Mutating a minibinder against a LysR substrate-binding domain-containing protein

The target was a LysR substrate-binding domain-containing protein from Rhodobacterales.

Target sequence, possibly a single domain of the protein: MSVEKVIDISISSNFHEFIPSAILRLQYIFPNIKIEVTAEGLTAFGTLEADVPKFEREVIYQIYREKIFHETLPLRQSLYQMLAL

Starting minibinder sequence: NSKKKAKKALKKELKKQGVSKKDKVKDFSVDDDEAGEGAKKVMKNPKKGSSAAKRQLLAIINAESDEEAEKIAQKYFFEPKSIARKMVKILRSQ

Predicted starting complex, target first:
């Protein structure tokens, strides 16, 4: 089955390790989009109802959020302790 | 009881990230379109990418209201609203 390319997205190398985790969330949000990792970032294929710029922003946001989630773990642990969780 | 110990650990982590309450961060927003544009700007600059956590913390601390800070924390920390609200109050009181 051949599907059309939607976009190539370049991602800074500092974020590449977070692309796989972001793809898991993006597949839930956009179930009709297949995302493949590339050397420069990622490429998306499929049928998109939302406009392409909005999709790109969501992809970039999800990758960025994964890095933040990883980097803030020690801080969030301190917050959990203050909240007695 | 370790509330004081947890507060000291929190302050240590904030200093480690280089966070200052006086800084304003305009790269991040609760608006979906602006949140994506802010992340895109950070990703295009490798040095800004290394400071992602600092920028997110400053956005929470320097938000115009607790409600705005809560929305930011929910969006970036993957926390339910009730937890995000409590975290924000702690962070903004430091």
């Amino acid at each position: 089955m051949s599907v059309e390319k939607v976009i190539d997205i370049s991602i800074s190398s500092n974020f590449h390790e977070f692309i796989p985790s972001a793809i898991l969330r993006l597949q839930y949000i956009f179930p009709n989009i297949k995302i493949e990792v590339t050397a420069e970032g990622l490429t998306a294929f499929g049928t998109l109802e939302a406009d392409v710029p909005k999709f790109e922003r969501e992809v970039i946001y999800q990758i960025y959020r994964e890095k933040i989630f990883h980097e803030t773990l020690p801080l969030r642990q301190s917050l959990y302790q203050m909240l007695a969780l | 009881n370790s509330k004081k110990k947890a507060k000291k650990a929190l302050k240590k982590e904030l200093k480690k990230q280089g966070v200052s309450k006086k800084d304003k961060v305009k790269d991040f927003s609760v608006d979906d379109d602006e949140a994506g544009e802010g992340a895109k700007k950070v990703m295009k600059n490798p040095k800004k990418g290394s400071s992602a956590a600092k920028r997110q913390l400053l956005a929470i601390i320097n938000a115009e209201s607790d409600e705005e800070a809560e929305k930011i924390a929910q969006k970036y920390f993957f926390e339910p609203k009730s937890i995000a609200r409590k975290m924000v109050k702690i962070l903004r009181s430091q």

Every structure described here, and every gain, loss or lack of change in binding, is a computational estimate rather than a measurement.

Adding K3E, E13L and D33E to the starting binder was predicted to make binding far weaker. In the binder's first helix, Lys3 had grazed target Met82 and Glu13 had rested against target Pro74 and Leu75. Asp33, in its second helix, had formed a salt bridge with target Arg57. The mutant could not be placed reliably on the target, so there were no new contacts to show which mutation did the harm.

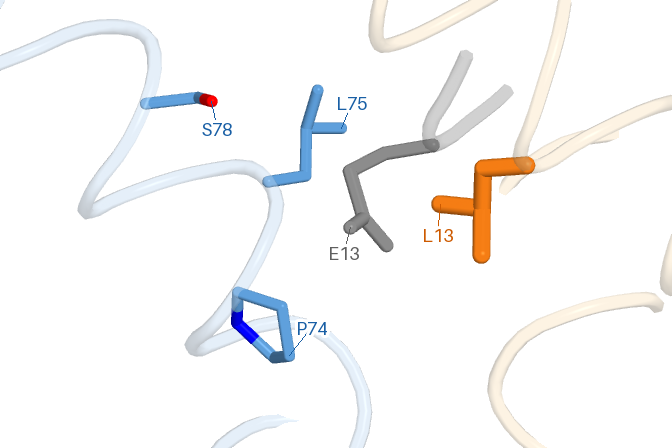
E13L near target Pro74, Leu75 and Ser78, with the old side chain in gray, the new one in orange and target residues in blue. The close-ups each come from a single predicted structure, whose polar contacts are dashed; some don't hold up in repeat predictions, and the text doesn't count them.

The short version for E37Q and L91G, also made on the starting design: likely much worse binding. Again no dependable complex emerged. E37Q removed the charge that binder Glu37 had paired with target Arg57, while L91G removed a fifth-helix side chain that had leaned on target Leu79. Glycine offers little hydrophobic surface and tends to loosen helices, which made it a plausible culprit.

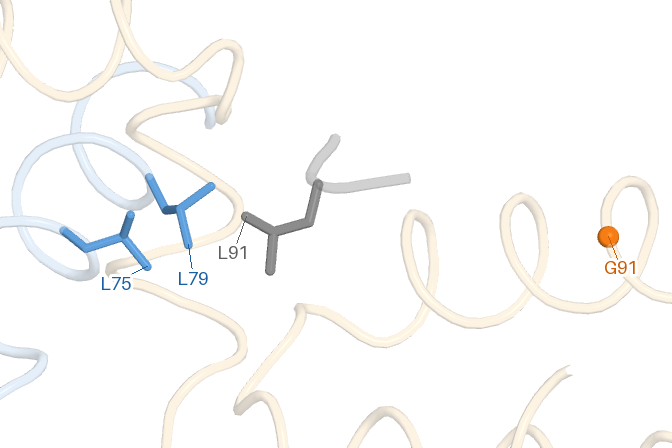
L91G beside target Leu75 and Leu79, with the mutant laid onto the earlier design's pose.

As for K3E, A9E and Q56V, the binder ended up with better predicted binding. Its Glu3 made no steady contact, and Glu9 only brushed target Ser78, as alanine had. In the third helix, Val56 took over glutamine's contact with target Ile68, and binder Phe28 now reached that residue too. A compact nonpolar side chain probably suited the isoleucine better than a polar amide did, although Q56V was not tested alone. All three mutations were carried forward in what became the best design so far.

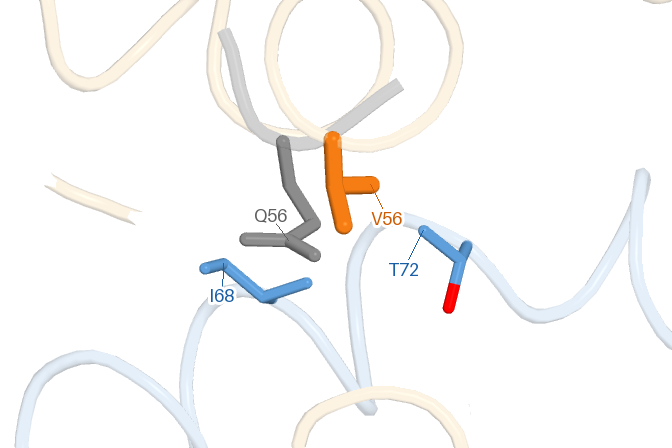
Q56V beside target Ile68 and Thr72.

Scoring K7V, A53L and E79Y against that design suggested poorer binding to the target. Binder Val7 lost lysine's contact with target Met82, and Leu53 lay against target Thr72, giving up a backbone hydrogen bond with target Glu71. In a binder loop, Tyr79 traded glutamate's hydrogen bond to target Tyr80 for one to the backbone of target Arg76, and nestled against both residues. The new contacts apparently did not repay the losses, and the mutant was dropped.

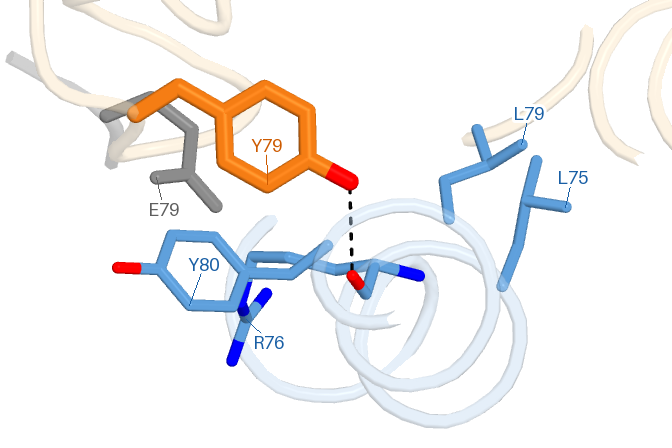
E79Y with target Leu75, Arg76, Leu79 and Tyr80, the old binder laid onto the new pose.

Adding E3Q, V42F and Y76T was expected to weaken binding. Binder Gln3 gained a hydrogen bond to the backbone of target Met82, and Phe42 reached target Phe15 as well as Tyr64. In the binder's fourth helix, however, Tyr76 had spanned target Tyr61, Arg65 and Ile68, and the smaller threonine touched only Ile68. Losing that broad aromatic surface may have outweighed the gains.

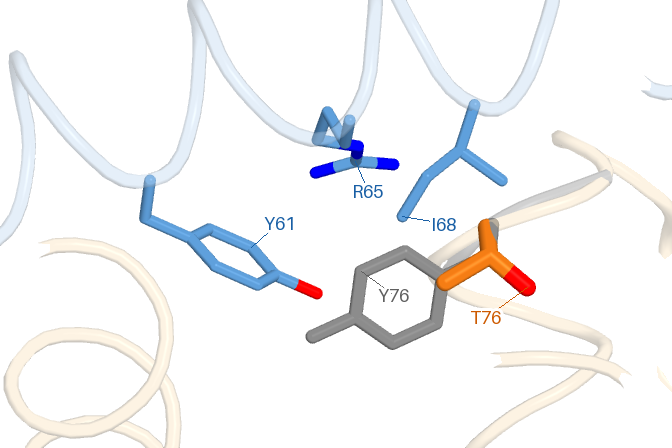
Y76T beside target Tyr61, Arg65 and Ile68.

The short version for A52V and K86R: likely no real change in binding. Binder Val52 settled against target Tyr64, Lys67 and Ile68, where alanine had made only glancing contact. Binder Arg86 stayed on target Leu83 and added a hydrogen bond to its backbone. Some packing slipped elsewhere, perhaps offsetting these additions, and neither mutation was kept.

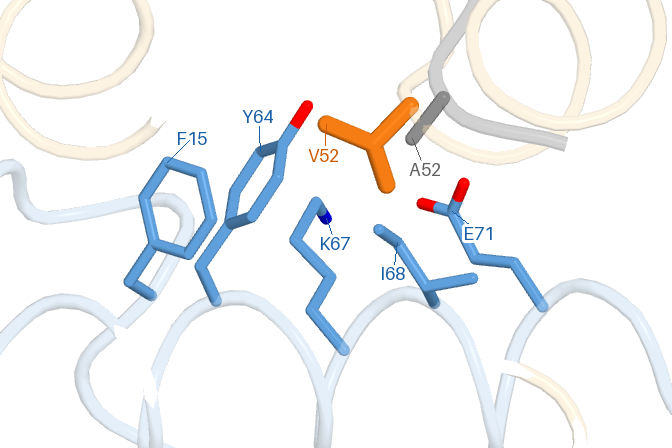
A52V among target Phe15, Tyr64, Lys67, Ile68 and Glu71.

As for E9Q, E37D and L91Y, modelled binding ended up far worse than in the best design so far. Binder position 9 stayed on the fringe of the interface. The shorter Asp37 kept its charge but lost the salt bridge to target Arg57. Binder Tyr91 left target Leu79 and merely skimmed Leu75, while neighboring binder Ile90 came away from target Leu83. With glycine and tyrosine both appearing in large losses, position 91 seemed to favor leucine's size and nonpolar character.

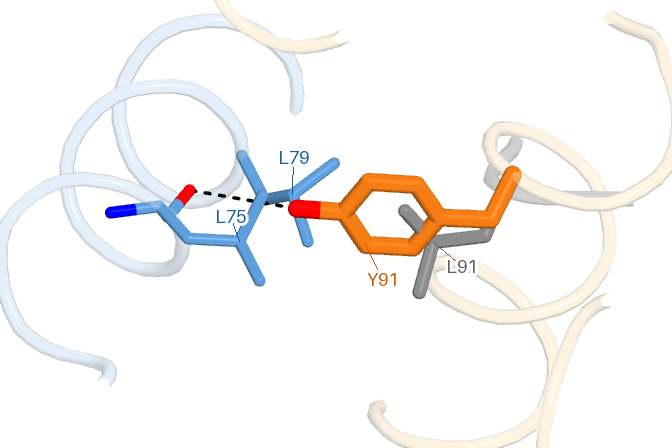
L91Y near target Leu75 and Leu79.

Scoring A6T, G36S and F77W pointed to poorer binding. Binder Trp77 made a hydrogen bond to target Thr72 and extended the old phenylalanine's reach to target Leu75 and Leu79. But binder Thr6 lost alanine's close fit against target Gln81 and Met82. Binder Ser36 also pressed on target Arg57, which lost its salt bridge to binder Asp33. Either disturbance could have cost more than the larger ring offered.

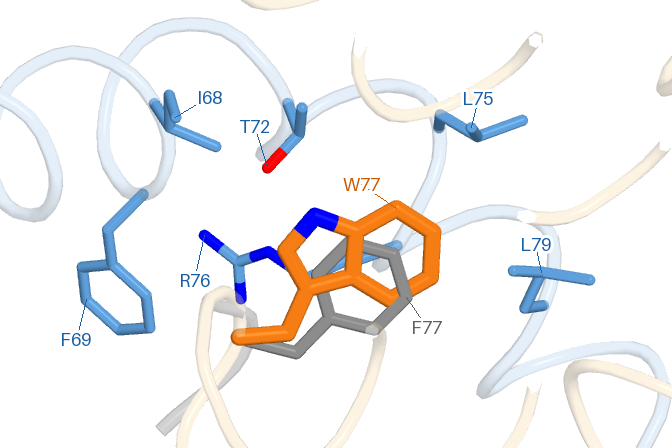
F77W among target Ile68, Phe69, Thr72, Leu75, Arg76 and Leu79.

Adding D33E and F78Y was predicted to leave binding about the same. Binder Glu33 preserved the salt bridge to target Arg57 and touched target Lys54. In the loop after the binder's fourth helix, Tyr78 kept phenylalanine's place against target Arg25, Arg65, Glu66 and Phe69, adding hydrogen bonds to Arg25 and Glu66. Such bonds replace ones that polar groups already make with water, which may be why they brought no clear gain. The best design so far stood.

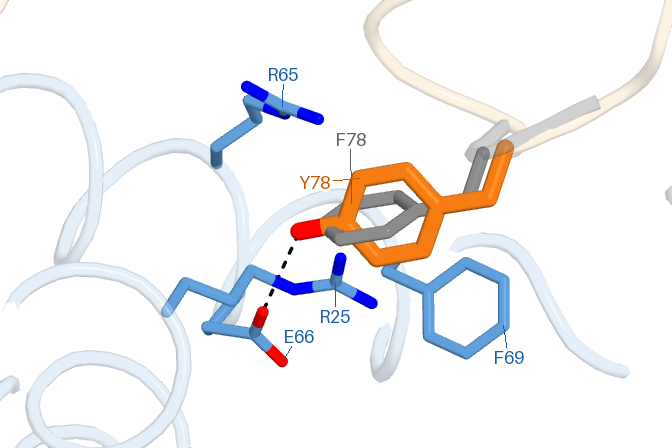
F78Y with target Arg25, Arg65, Glu66 and Phe69.

The short version for E13M, F28K and F78W: likely worse binding. Binder Trp78 touched the same target residues as before, so the other changes looked more suspect. Binder Met13 kept target Pro74 but lost Leu75. Binder Phe28 had covered target Tyr64 and Ile68 from a loop, whereas lysine made no lasting contact, plausibly because its charge was ill suited to that hydrophobic patch. The salt bridge from binder Asp33 to target Arg57 also disappeared.

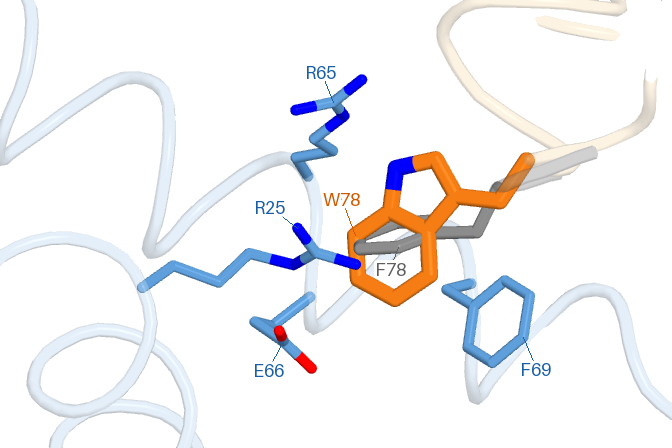
F78W with target Arg25, Arg65, Glu66 and Phe69.

As for P46L, A52H and I90F, the binder ended up with far worse predicted binding. Its Pro46 and Ala52 had hardly touched the target, while Ile90 had fitted among target Leu79, Met82 and Leu83. A rigid phenyl ring might have crowded that site, or losing proline might have reshaped a binder loop. The mutant gave no trustworthy bound structure, so the cause remained open.

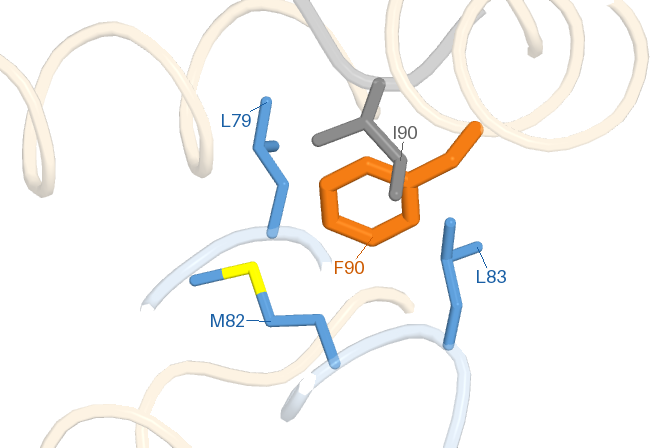
I90F beside target Leu79, Met82 and Leu83.

Scoring M43Q and M87K suggested much poorer binding. Binder Met43 had lain against target Ile11, Phe15, Ile60 and Ile63, and binder Met87 against target Leu79 and Tyr80. Glutamine and lysine roughly match methionine's length, but burying an amide or a charge without a partner is costly. That was a reasonable explanation, though this mutant also lacked a reliable placement in which to check it.

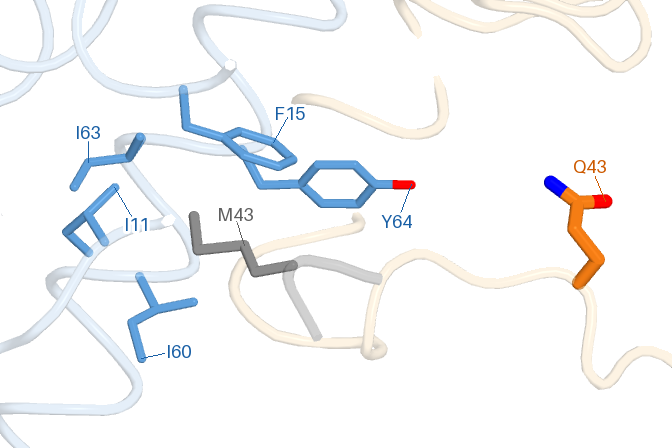
M43Q among target Ile11, Phe15, Ile60, Ile63 and Tyr64, with the mutant laid onto the earlier design's pose.

Adding A6H, F78H and E79D was expected to make little difference to binding. Binder His6 held on to target Gln81 and Met82, and Asp79 kept the hydrogen bond to target Tyr80. Binder His78 lost target Arg25 and Glu66 but stayed against Arg65 and Phe69, hinting that a smaller flat ring could serve there. None of these mutations was carried forward.

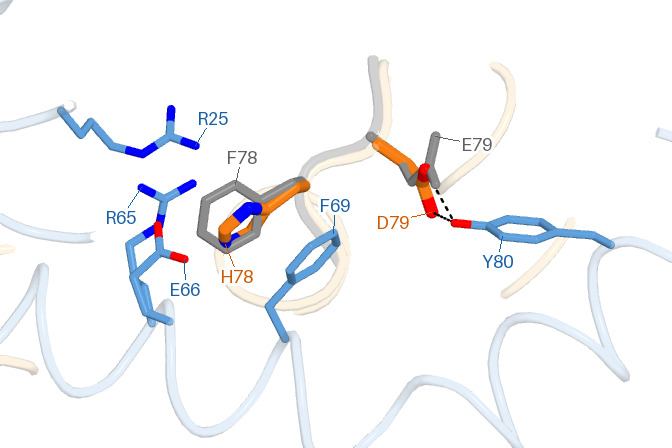
F78H and E79D with target Arg25, Arg65, Glu66, Phe69 and Tyr80.

The short version for D27E and E37Q: likely better binding. Binder Asp27 had scarcely reached target Tyr64. Glutamate, one carbon longer, lay against that tyrosine and formed a hydrogen bond with it, and binder Arg55 gained a hydrogen bond to it as well. Binder Gln37 remained against target Arg57 without the old salt bridge, while binder Asp33 still supplied one. The closer hold on Tyr64 was the likelier benefit, though the mutations were not separated. This result also pointed to L91G as the trouble in the earlier mutant containing E37Q. Both D27E and E37Q joined the best design so far.

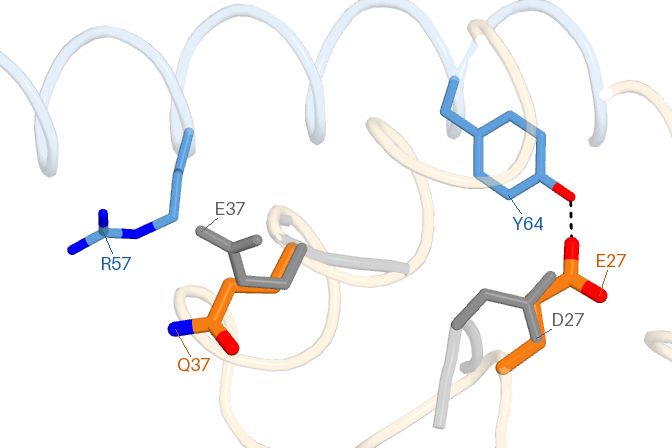
E37Q and D27E with target Arg57 and Tyr64.

As for E27D and D33E, made on this updated design, computed binding ended up worse. Returning binder position 27 to aspartate undid its contact with target Tyr64. Binder Glu33 lost the hold on target Arg57, and binder Asp32 let go of target Tyr61. D33E had kept its salt bridge in an earlier mutant that still carried Glu37, so its effect may depend on its neighbors. Both mutations were discarded.

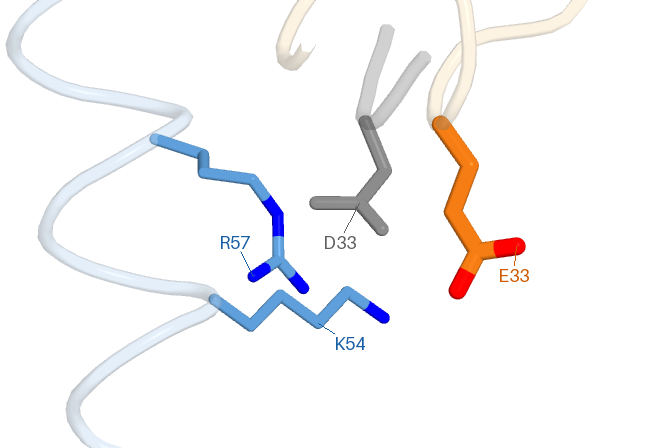
D33E near target Lys54 and Arg57.

Scoring E13V, A39D and M43Y suggested far poorer binding. Binder Val13 still touched target Leu75 and added Pro74. Binder Asp39 brought a charge to where alanine had met target Tyr64, and lay against target Tyr61 instead. Binder Tyr43 kept target Phe15 and Ile60 but exchanged Ile63 for Tyr64, which lost its hydrogen bond to binder Glu27. Added charge and bulk may together have upset the fit around that tyrosine.

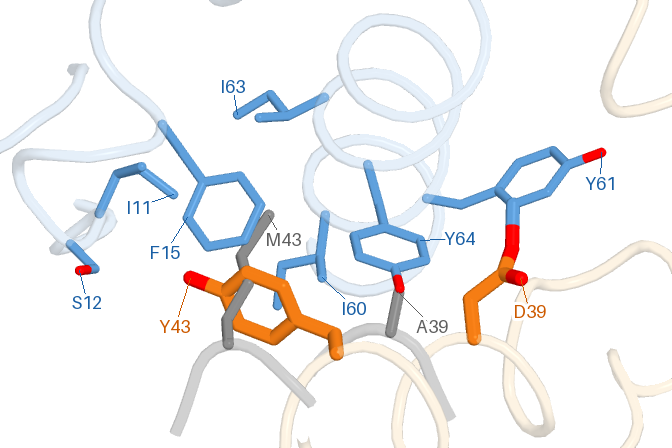
M43Y and A39D among target residues including Phe15, Ile60, Tyr61, Ile63 and Tyr64.

The best design overall carried K3E, A9E, D27E, E37Q and Q56V. It was predicted to bind far better than the starting design, with a confidently modelled interface.

Final sequence: NSEKKAKKELKKELKKQGVSKKDKVKEFSVDDDEAGQGAKKVMKNPKKGSSAAKRVLLAIINAESDEEAEKIAQKYFFEPKSIARKMVKILRSQ

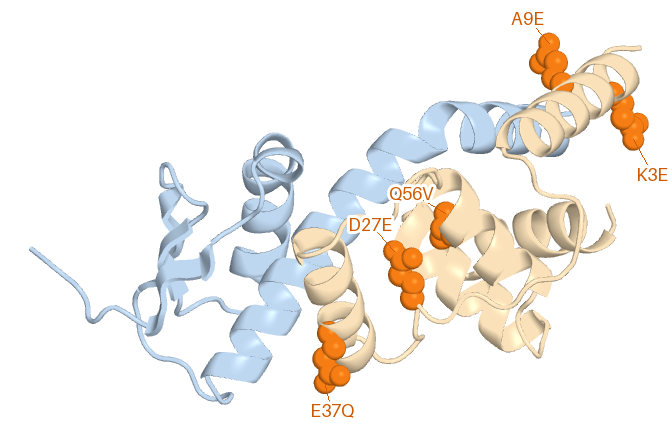
The whole final complex, with the target in pale blue, the binder in pale orange and the side chains that differ from the start as orange spheres.

Because mutations always came in groups, the preferences at single positions are inferences. The predictions favored a largely hydrophobic interface: binder Met43 against target Phe15, Ile60 and Ile63, binder Val56 against target Ile68, and binder Met87, Ile90 and Leu91 around target Leu79. They also favored keeping aromatic rings at binder positions 28 and 76, beside target Ile68. Binder position 78 was more forgiving, with phenylalanine, tyrosine and histidine appearing in similarly rated designs.

Among polar contacts, the predictions favored a glutamate at binder position 27 long enough to reach target Tyr64, Asp33 paired with target Arg57, and an acidic residue at binder position 79 for target Tyr80. Neutral glutamine sufficed at binder position 37. They argued against polar or charged replacements for the binder's Phe28, Ala39, Met43 and Met87, and against large changes of size or shape at its positions 43, 76, 90 and 91. Hydrophobic replacements for binder Glu13 also appeared only in poorer mutants, for reasons the contacts did not make clear.